# Reading mutations in a minibinder against a DUF3280 protein

The target, a DUF3280 domain-containing protein from Roseobacteraceae: MLARLTLVLMSLAMPAVAGGKVAFFGLSYLDDSLQTQELGQDPAELQRLAMLTQMVRDRFTAAGYDLVDLAPVQDKLDGVTNPAKCYGCDTRMAAELGSDFSLVGEVQKVSNLILSMNLQMRAASTGEMVKGRVVDIRGNTDESWRRGMEYILRNTFFREEHE

The starting 77-residue minibinder: DEDEVVDEDDKTRYEFLSKFKKLQKKLLKFIKENKGLSEDELTEKALKKFKEFLKDKKNRKFYIKSIKYTIKEYKNN

The binder's N-terminal loop lies along the target's Arg133–Arg138 stretch, near Arg147 and Tyr151. Its first and third helices face target residues Val110–Ile114 and Leu34–Leu39. All structures and all judgements about binding here are computed, not measured. Each mutant is compared with the parent sequence, meaning the best design so far.

## 1. L17H and N77H

Do L17H and N77H compromise binding? No, they are predicted to improve it, and this mutant becomes the parent sequence.

In the first helix, His17 keeps leucine's packing against the target's Val110 and Asp136 and adds a hydrogen bond to Asp136, although binder Arg13 loses its salt bridge there. Terminal His77 touches target Leu39 as asparagine did. A polar partner for Asp136 plausibly helps, but neither mutation is tested alone.

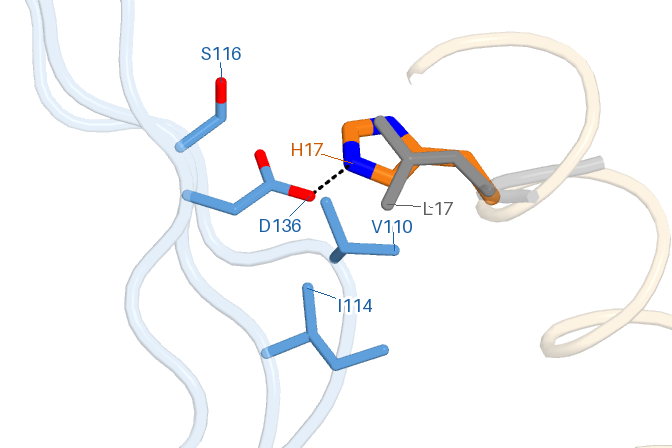
L17H beside target Val110, Ile114, Ser116 and Asp136, with the old side chain gray, the new one orange and target residues blue. Here and below, any dashes link polar atoms that lie close in one sampled model; the description keeps to bonds found in a majority of the models.

## 2. K25R and F62L

Gain, loss or no change from K25R and F62L? No predicted change, so the parent sequence stays.

Arg25 rests against target Leu34, which lysine only grazed. In the third helix, the smaller Leu62 keeps the target's Ile114 and Arg138 but lets go of Leu113. These shifts may cancel.

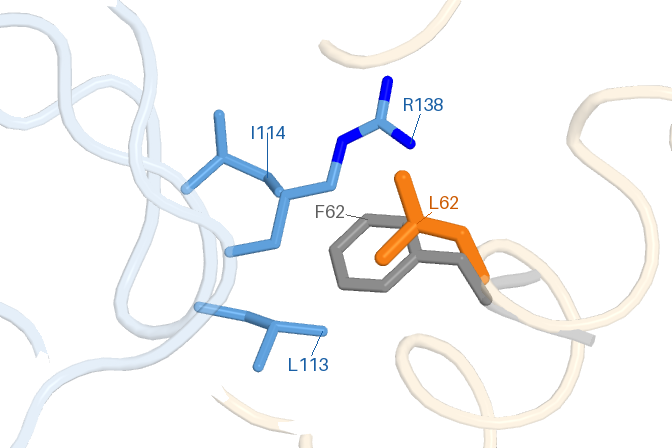
F62L with target Leu113, Ile114 and Arg138.

## 3. K21S and Y69W

Should K21S with Y69W be considered a gain-of-binding mutant? No, it is predicted to lose binding and is dropped.

Ser21 hardly reaches target Val110, where lysine's long chain packed. Trp69 adds target Asn112 to its Leu113 contact, but binder Glu73 loses its hold on the target's Asn112 and Leu39, perhaps displaced by the larger ring.

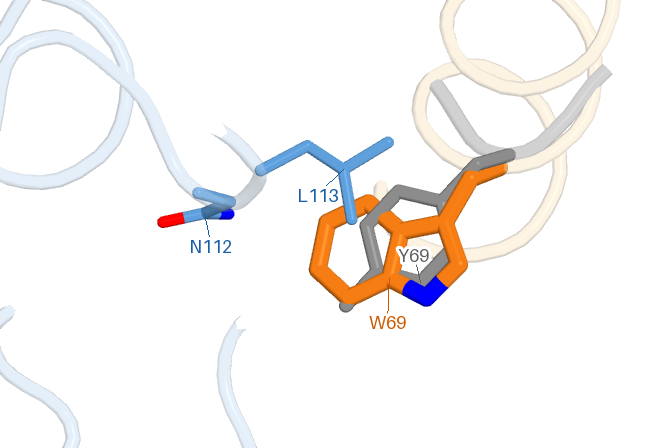
Y69W with target Asn112 and Leu113.

## 4. D7Q, K32N and F62E

Is the D7Q, K32N, F62E mutant a tighter or looser binder than the parent sequence? Looser, by prediction, and it is set aside.

Uncharged Gln7 and Asn32 give up salt bridges to the target's Arg133 and Glu38, respectively. Glu62 forms one with target Arg138 but abandons the hydrophobic Leu113 and Ile114. The new charge pair apparently cannot cover these losses.

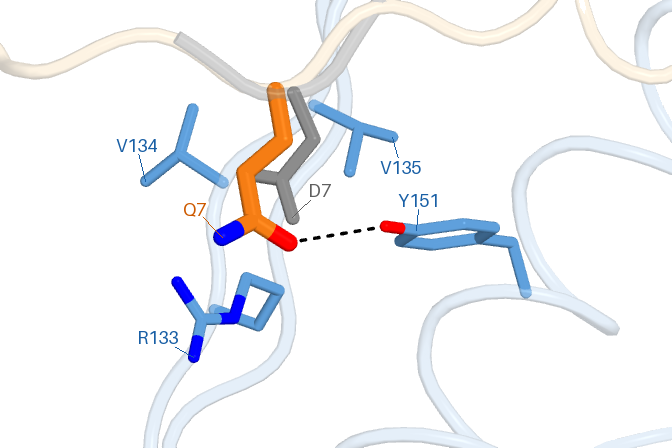
D7Q with target Arg133, Val134, Val135 and Tyr151.

## 5. E4D and F20Y

What's the verdict on E4D and F20Y? Neutral: predicted binding is about the same, and neither is kept.

Asp4 preserves the loop's main-chain hydrogen bond to target Arg138, which needs no particular side chain. Tyr20 adds a hydrogen bond to target Ser111 and packing on Val110, without evident benefit.

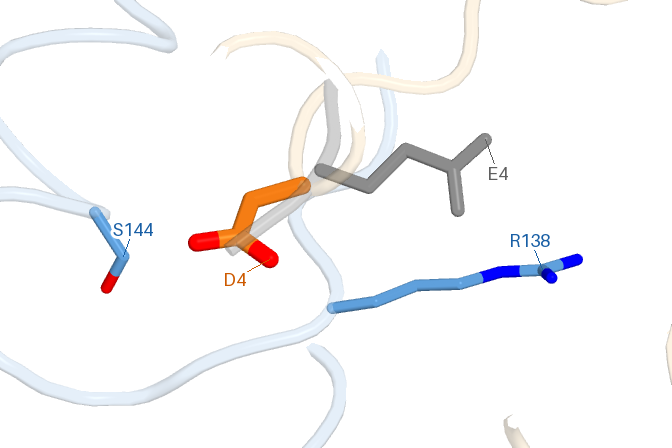
E4D with target Arg138 and Ser144.

## 6. E4T and Q24N

Do E4T and Q24N compromise binding? No, the mutant is predicted to match the parent sequence, which stays.

Thr4 keeps the main-chain bond to target Arg138 and also touches Ser144. Asn24, though shorter than glutamine, still hydrogen-bonds to target Gln35.

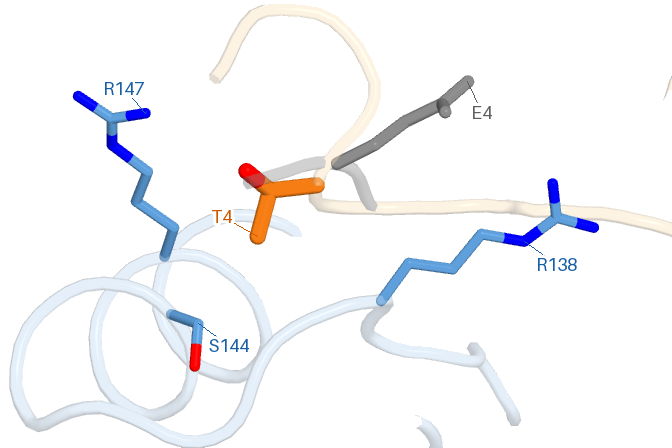
E4T with target Arg138, Ser144 and Arg147.

## 7. D1Q, V5N and F20M

Gain, loss or no change from D1Q, V5N and F20M? Essentially no change is computed, and the parent sequence stands.

Gln1 loses a marginal contact with target Arg147. Polar Asn5 leaves valine's seat on the target's Val135, Arg147 and Tyr151, while Met20 keeps only Ile114. Binder Thr70 gains a hydrogen bond to target Asn112, but the contacts hardly explain why so much lost packing is tolerated.

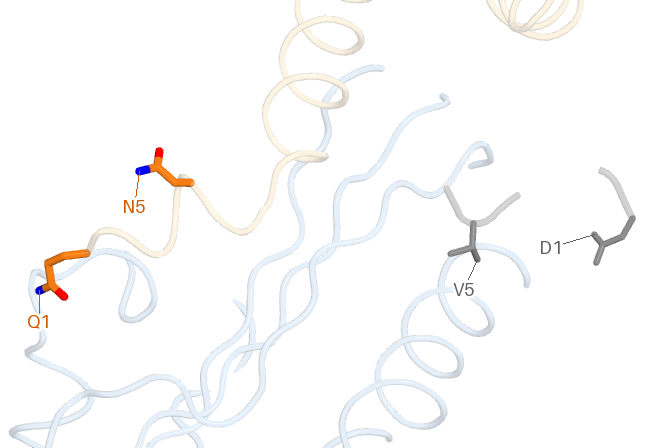
V5N and D1Q, with the old binder laid onto the new pose and no target residue close enough to draw.

## 8. E4D, V5S and E73R

Does E4D with V5S and E73R count as a gain-of-binding mutant? No, predicted binding falls sharply, and it is discarded.

Neither Asp4 nor Ser5 holds steady contact with the target. In the third helix, Arg73 still hydrogen-bonds to target Asn112 but brings positive charge near Lys109. Since E4D and a polar residue 5 each appeared in neutral mutants, repulsion is a reasonable suspect, possibly compounded by the loosened loop.

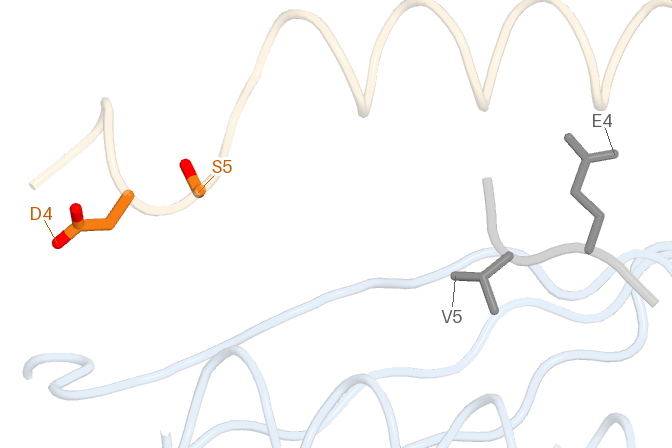
V5S and E4D, with the old binder laid onto the new pose and no target residue near enough to show.

## 9. D3N, L28I and K65R

Do D3N, L28I and K65R make a tighter or looser binder? Tighter, in the prediction, and this becomes the parent sequence.

Asn3 settles against the target's Glu143 and Arg147, perhaps because it lacks aspartate's repulsion from Glu143. Arg65 hydrogen-bonds to the backbone of target Arg138, which lysine scarcely reached. Ile28 keeps target Leu34. The gain comes despite lost hydrogen bonds from binder Glu4 and Gln24, and belongs to the trio jointly.

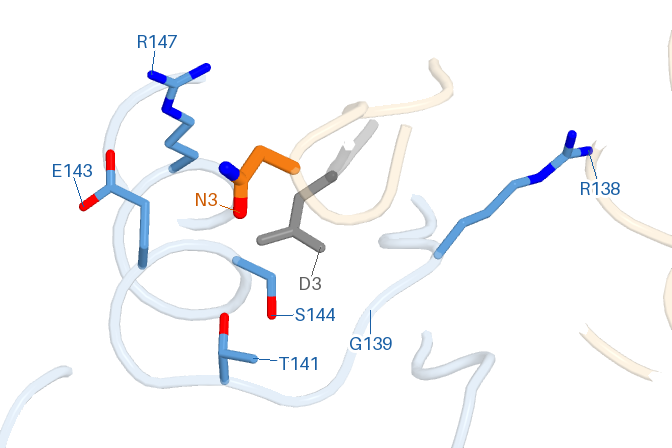
D3N with target Arg138, Glu143, Ser144 and Arg147.

## 10. F20I and Y74F

What's the verdict on F20I and Y74F? Favourable: predicted binding improves, and both are carried forward.

Ile20 keeps target Ile114 but releases Ser111. Phe74, lacking tyrosine's hydroxyl, trades a hydrogen bond to target Glu38 for packing against it, and retains Leu39. Binder Glu4 and Gln24 recover their hydrogen bonds, suggesting a better overall fit.

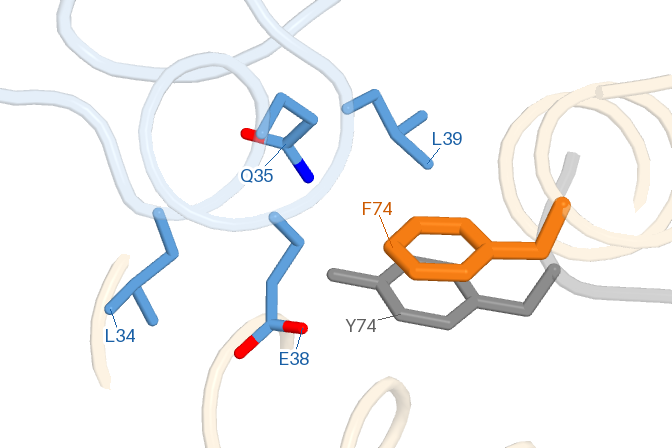
Y74F with target Leu34, Gln35, Glu38 and Leu39.

## 11. K32V and R65Q

Do K32V and R65Q compromise binding? Yes, according to the prediction, so both are dropped.

Val32 cannot replace lysine's salt bridge to target Glu38. Gln65 still packs on target Leu113 but loses the bond to the Arg138 backbone. Both sites seem to suit long, basic side chains.

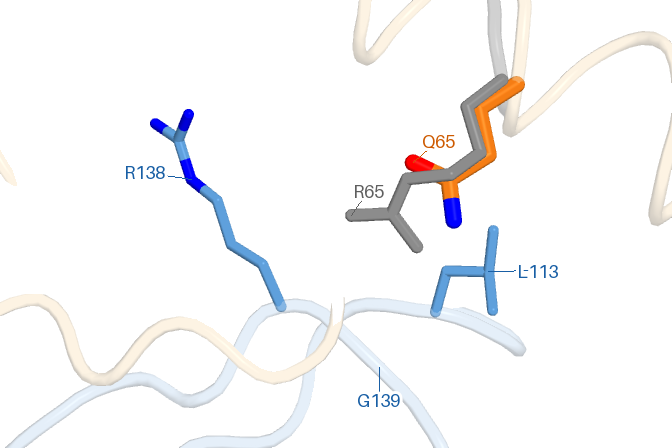
R65Q with target Leu113, Arg138 and Gly139.

## 12. D7Q and H17L

Gain, loss or no change from D7Q and H17L? A predicted loss, leaving the parent sequence in place.

Gln7 reduces the salt bridge with target Arg133 to a hydrogen bond and leaves Val135 and Tyr151. Leu17 loses target Asp136, although binder Arg13 regains its salt bridge there. This fits the earlier results at both positions without separating their effects.

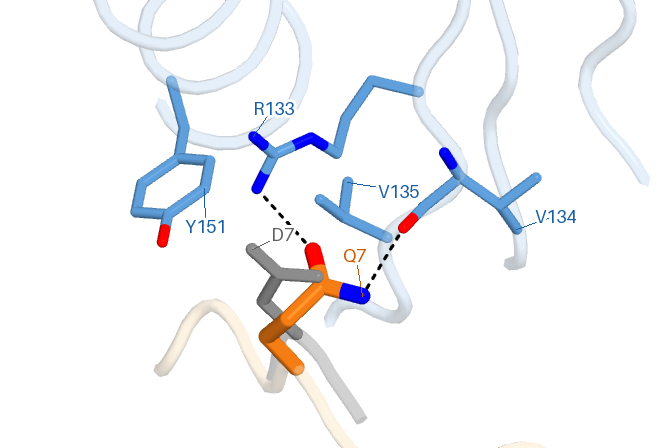
D7Q with target Arg133, Val134, Val135 and Tyr151.

## 13. V6K, R13W and E73H

Should V6K with R13W and E73H be considered a gain-of-binding mutant? No, it is rejected with a large predicted loss.

Lys6 keeps its main-chain bond to target Asp136 but stops packing on Arg138, whose charge it shares. Bulky Trp13 shifts from target Val134 toward Ile114 and Arg138. His73 keeps its contacts and adds the target's Gln35, Gly40 and Asp42. Meanwhile binder Asn3 and Val5 lose target Arg147, so the added contacts may come at the loop's expense.

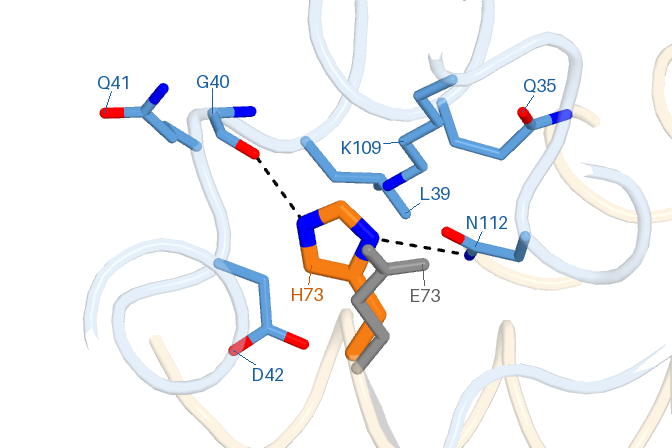
E73H near target Gln35, Leu39, Gly40, Asp42 and Asn112, with the old binder laid onto the new pose.

## 14. D7Y, R13Y and Y69S

Is the D7Y, R13Y, Y69S mutant tighter or looser? It is expected to be looser and is not kept.

Tyr7 abandons the target's Arg133, Val135 and Tyr151 for Asp136. Tyr13 leaves Asp136 and hydrogen-bonds to target Ser116, while Ser69 swaps packing on target Asn112 for a hydrogen bond. The loop appears to slip, with binder Asn3 taking over Glu4's main-chain bond to target Arg138.

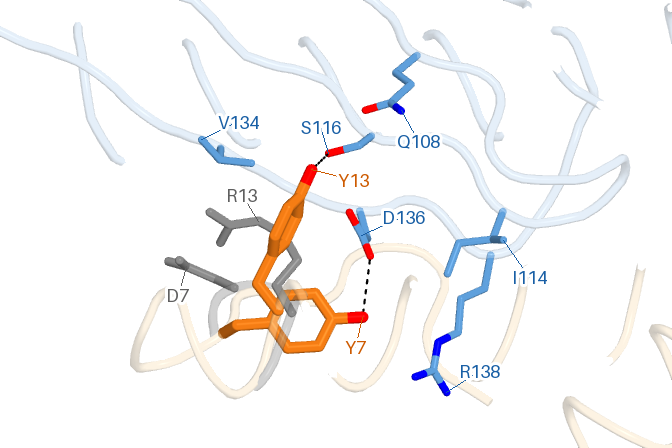
D7Y and R13Y near target Ser116, Val134 and Asp136, with the old binder laid onto the new pose.

## 15. E2L, E4F and E73N

What's the verdict on E2L, E4F and E73N? Unfavourable, with weaker predicted binding, so the parent sequence stays.

Leu2, like the glutamate before it, only brushes the target. Phe4 adds packing on the target's Glu143, Ser144 and Arg147. The shorter Asn73 largely loses target Leu39 and Asn112, and binder Thr70 loses its bond to Asn112 too, which may outweigh the new packing.

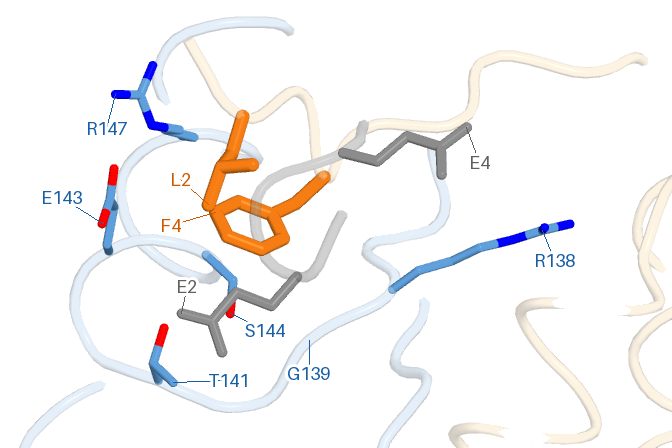
E4F and E2L with target Arg138, Glu143, Ser144 and Arg147.

## 16. V5P and F16Y

Do V5P and F16Y compromise binding? Yes, computed binding weakens, and neither is retained.

Pro5 keeps valine's contacts, and Tyr16 packs on the target's Ile114 and Arg138 as phenylalanine did. Binder Asp1 and Glu4 gain salt bridges to target Arg147, but Glu4 loses its main-chain bond to Arg138. Proline's rigidity may be responsible, though the contacts leave the cause uncertain.

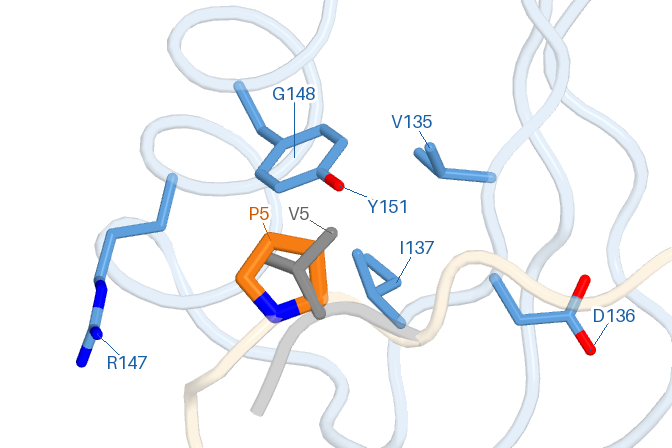
V5P with target Val135, Arg147, Gly148 and Tyr151.

## 17. N59L, F62L and R65S

Gain, loss or no change from N59L, F62L and R65S? A loss is predicted, and the parent sequence stands.

Leu59 and Ser65 each forfeit a hydrogen bond to target Arg138, and Leu62 again loses Leu113. Because F62L appeared earlier in a neutral mutant, the missing hydrogen bonds are the likelier cause.

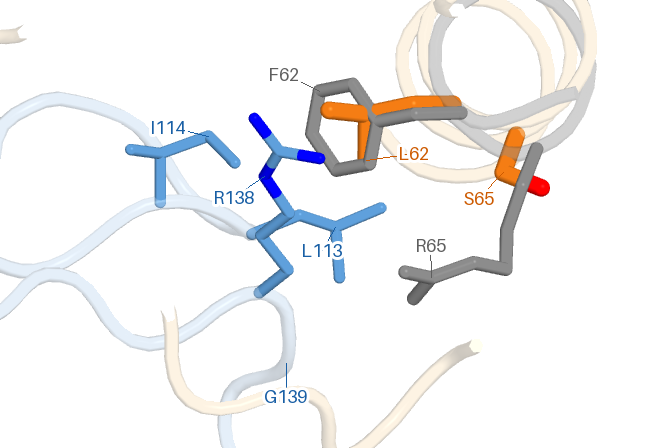
F62L and R65S with target Leu113, Ile114, Arg138 and Gly139.

## What this target wants

The best design is mutant 10, which carries D3N, L17H, F20I, L28I, K65R, Y74F and N77H. It is predicted to bind far better than the start, with a confidently modelled interface.

Its sequence: DENEVVDEDDKTRYEFHSKIKKLQKKLIKFIKENKGLSEDELTEKALKKFKEFLKDKKNRKFYIRSIKYTIKEFKNH

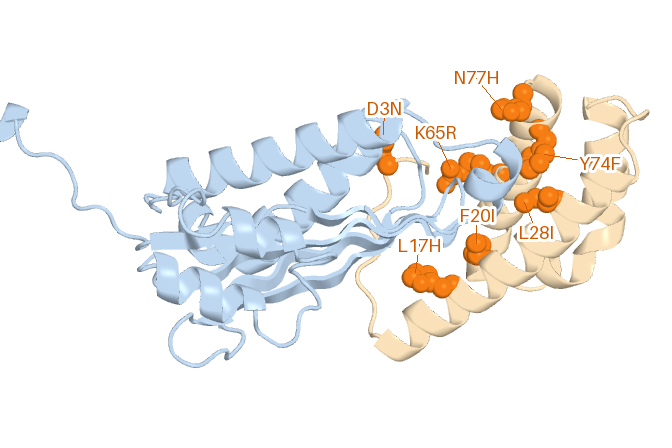
The final complex, with the target pale blue, the binder pale orange and side chains that differ from the start as orange spheres.

In the binder's loop, the predictions favor main-chain pairing of residues 4 and 6 with the target's Arg138 and Asp136, a neutral amide at 3, and an acid at 7 facing target Arg133.

In the helices, they favor histidine at 17 for target Asp136, lysine at 32 for Glu38, and hydrogen bonds from Asn59 and Arg65 to target Arg138. Hydrophobic side chains at binder positions 16, 20 and 62 cover target Ile114, while those at 28 and 74 meet Leu34 and Leu39. Glutamate suits position 73, between the target's Leu39 and Asn112. Positions 4 and 20 accept several side chains.

The predictions disfavor removing the charges at binder positions 7 and 32, shortening 65, and placing aromatics at 13, proline at 5 or positive charge near target Lys109. Since mutations always came in groups, each of these preferences is an inference.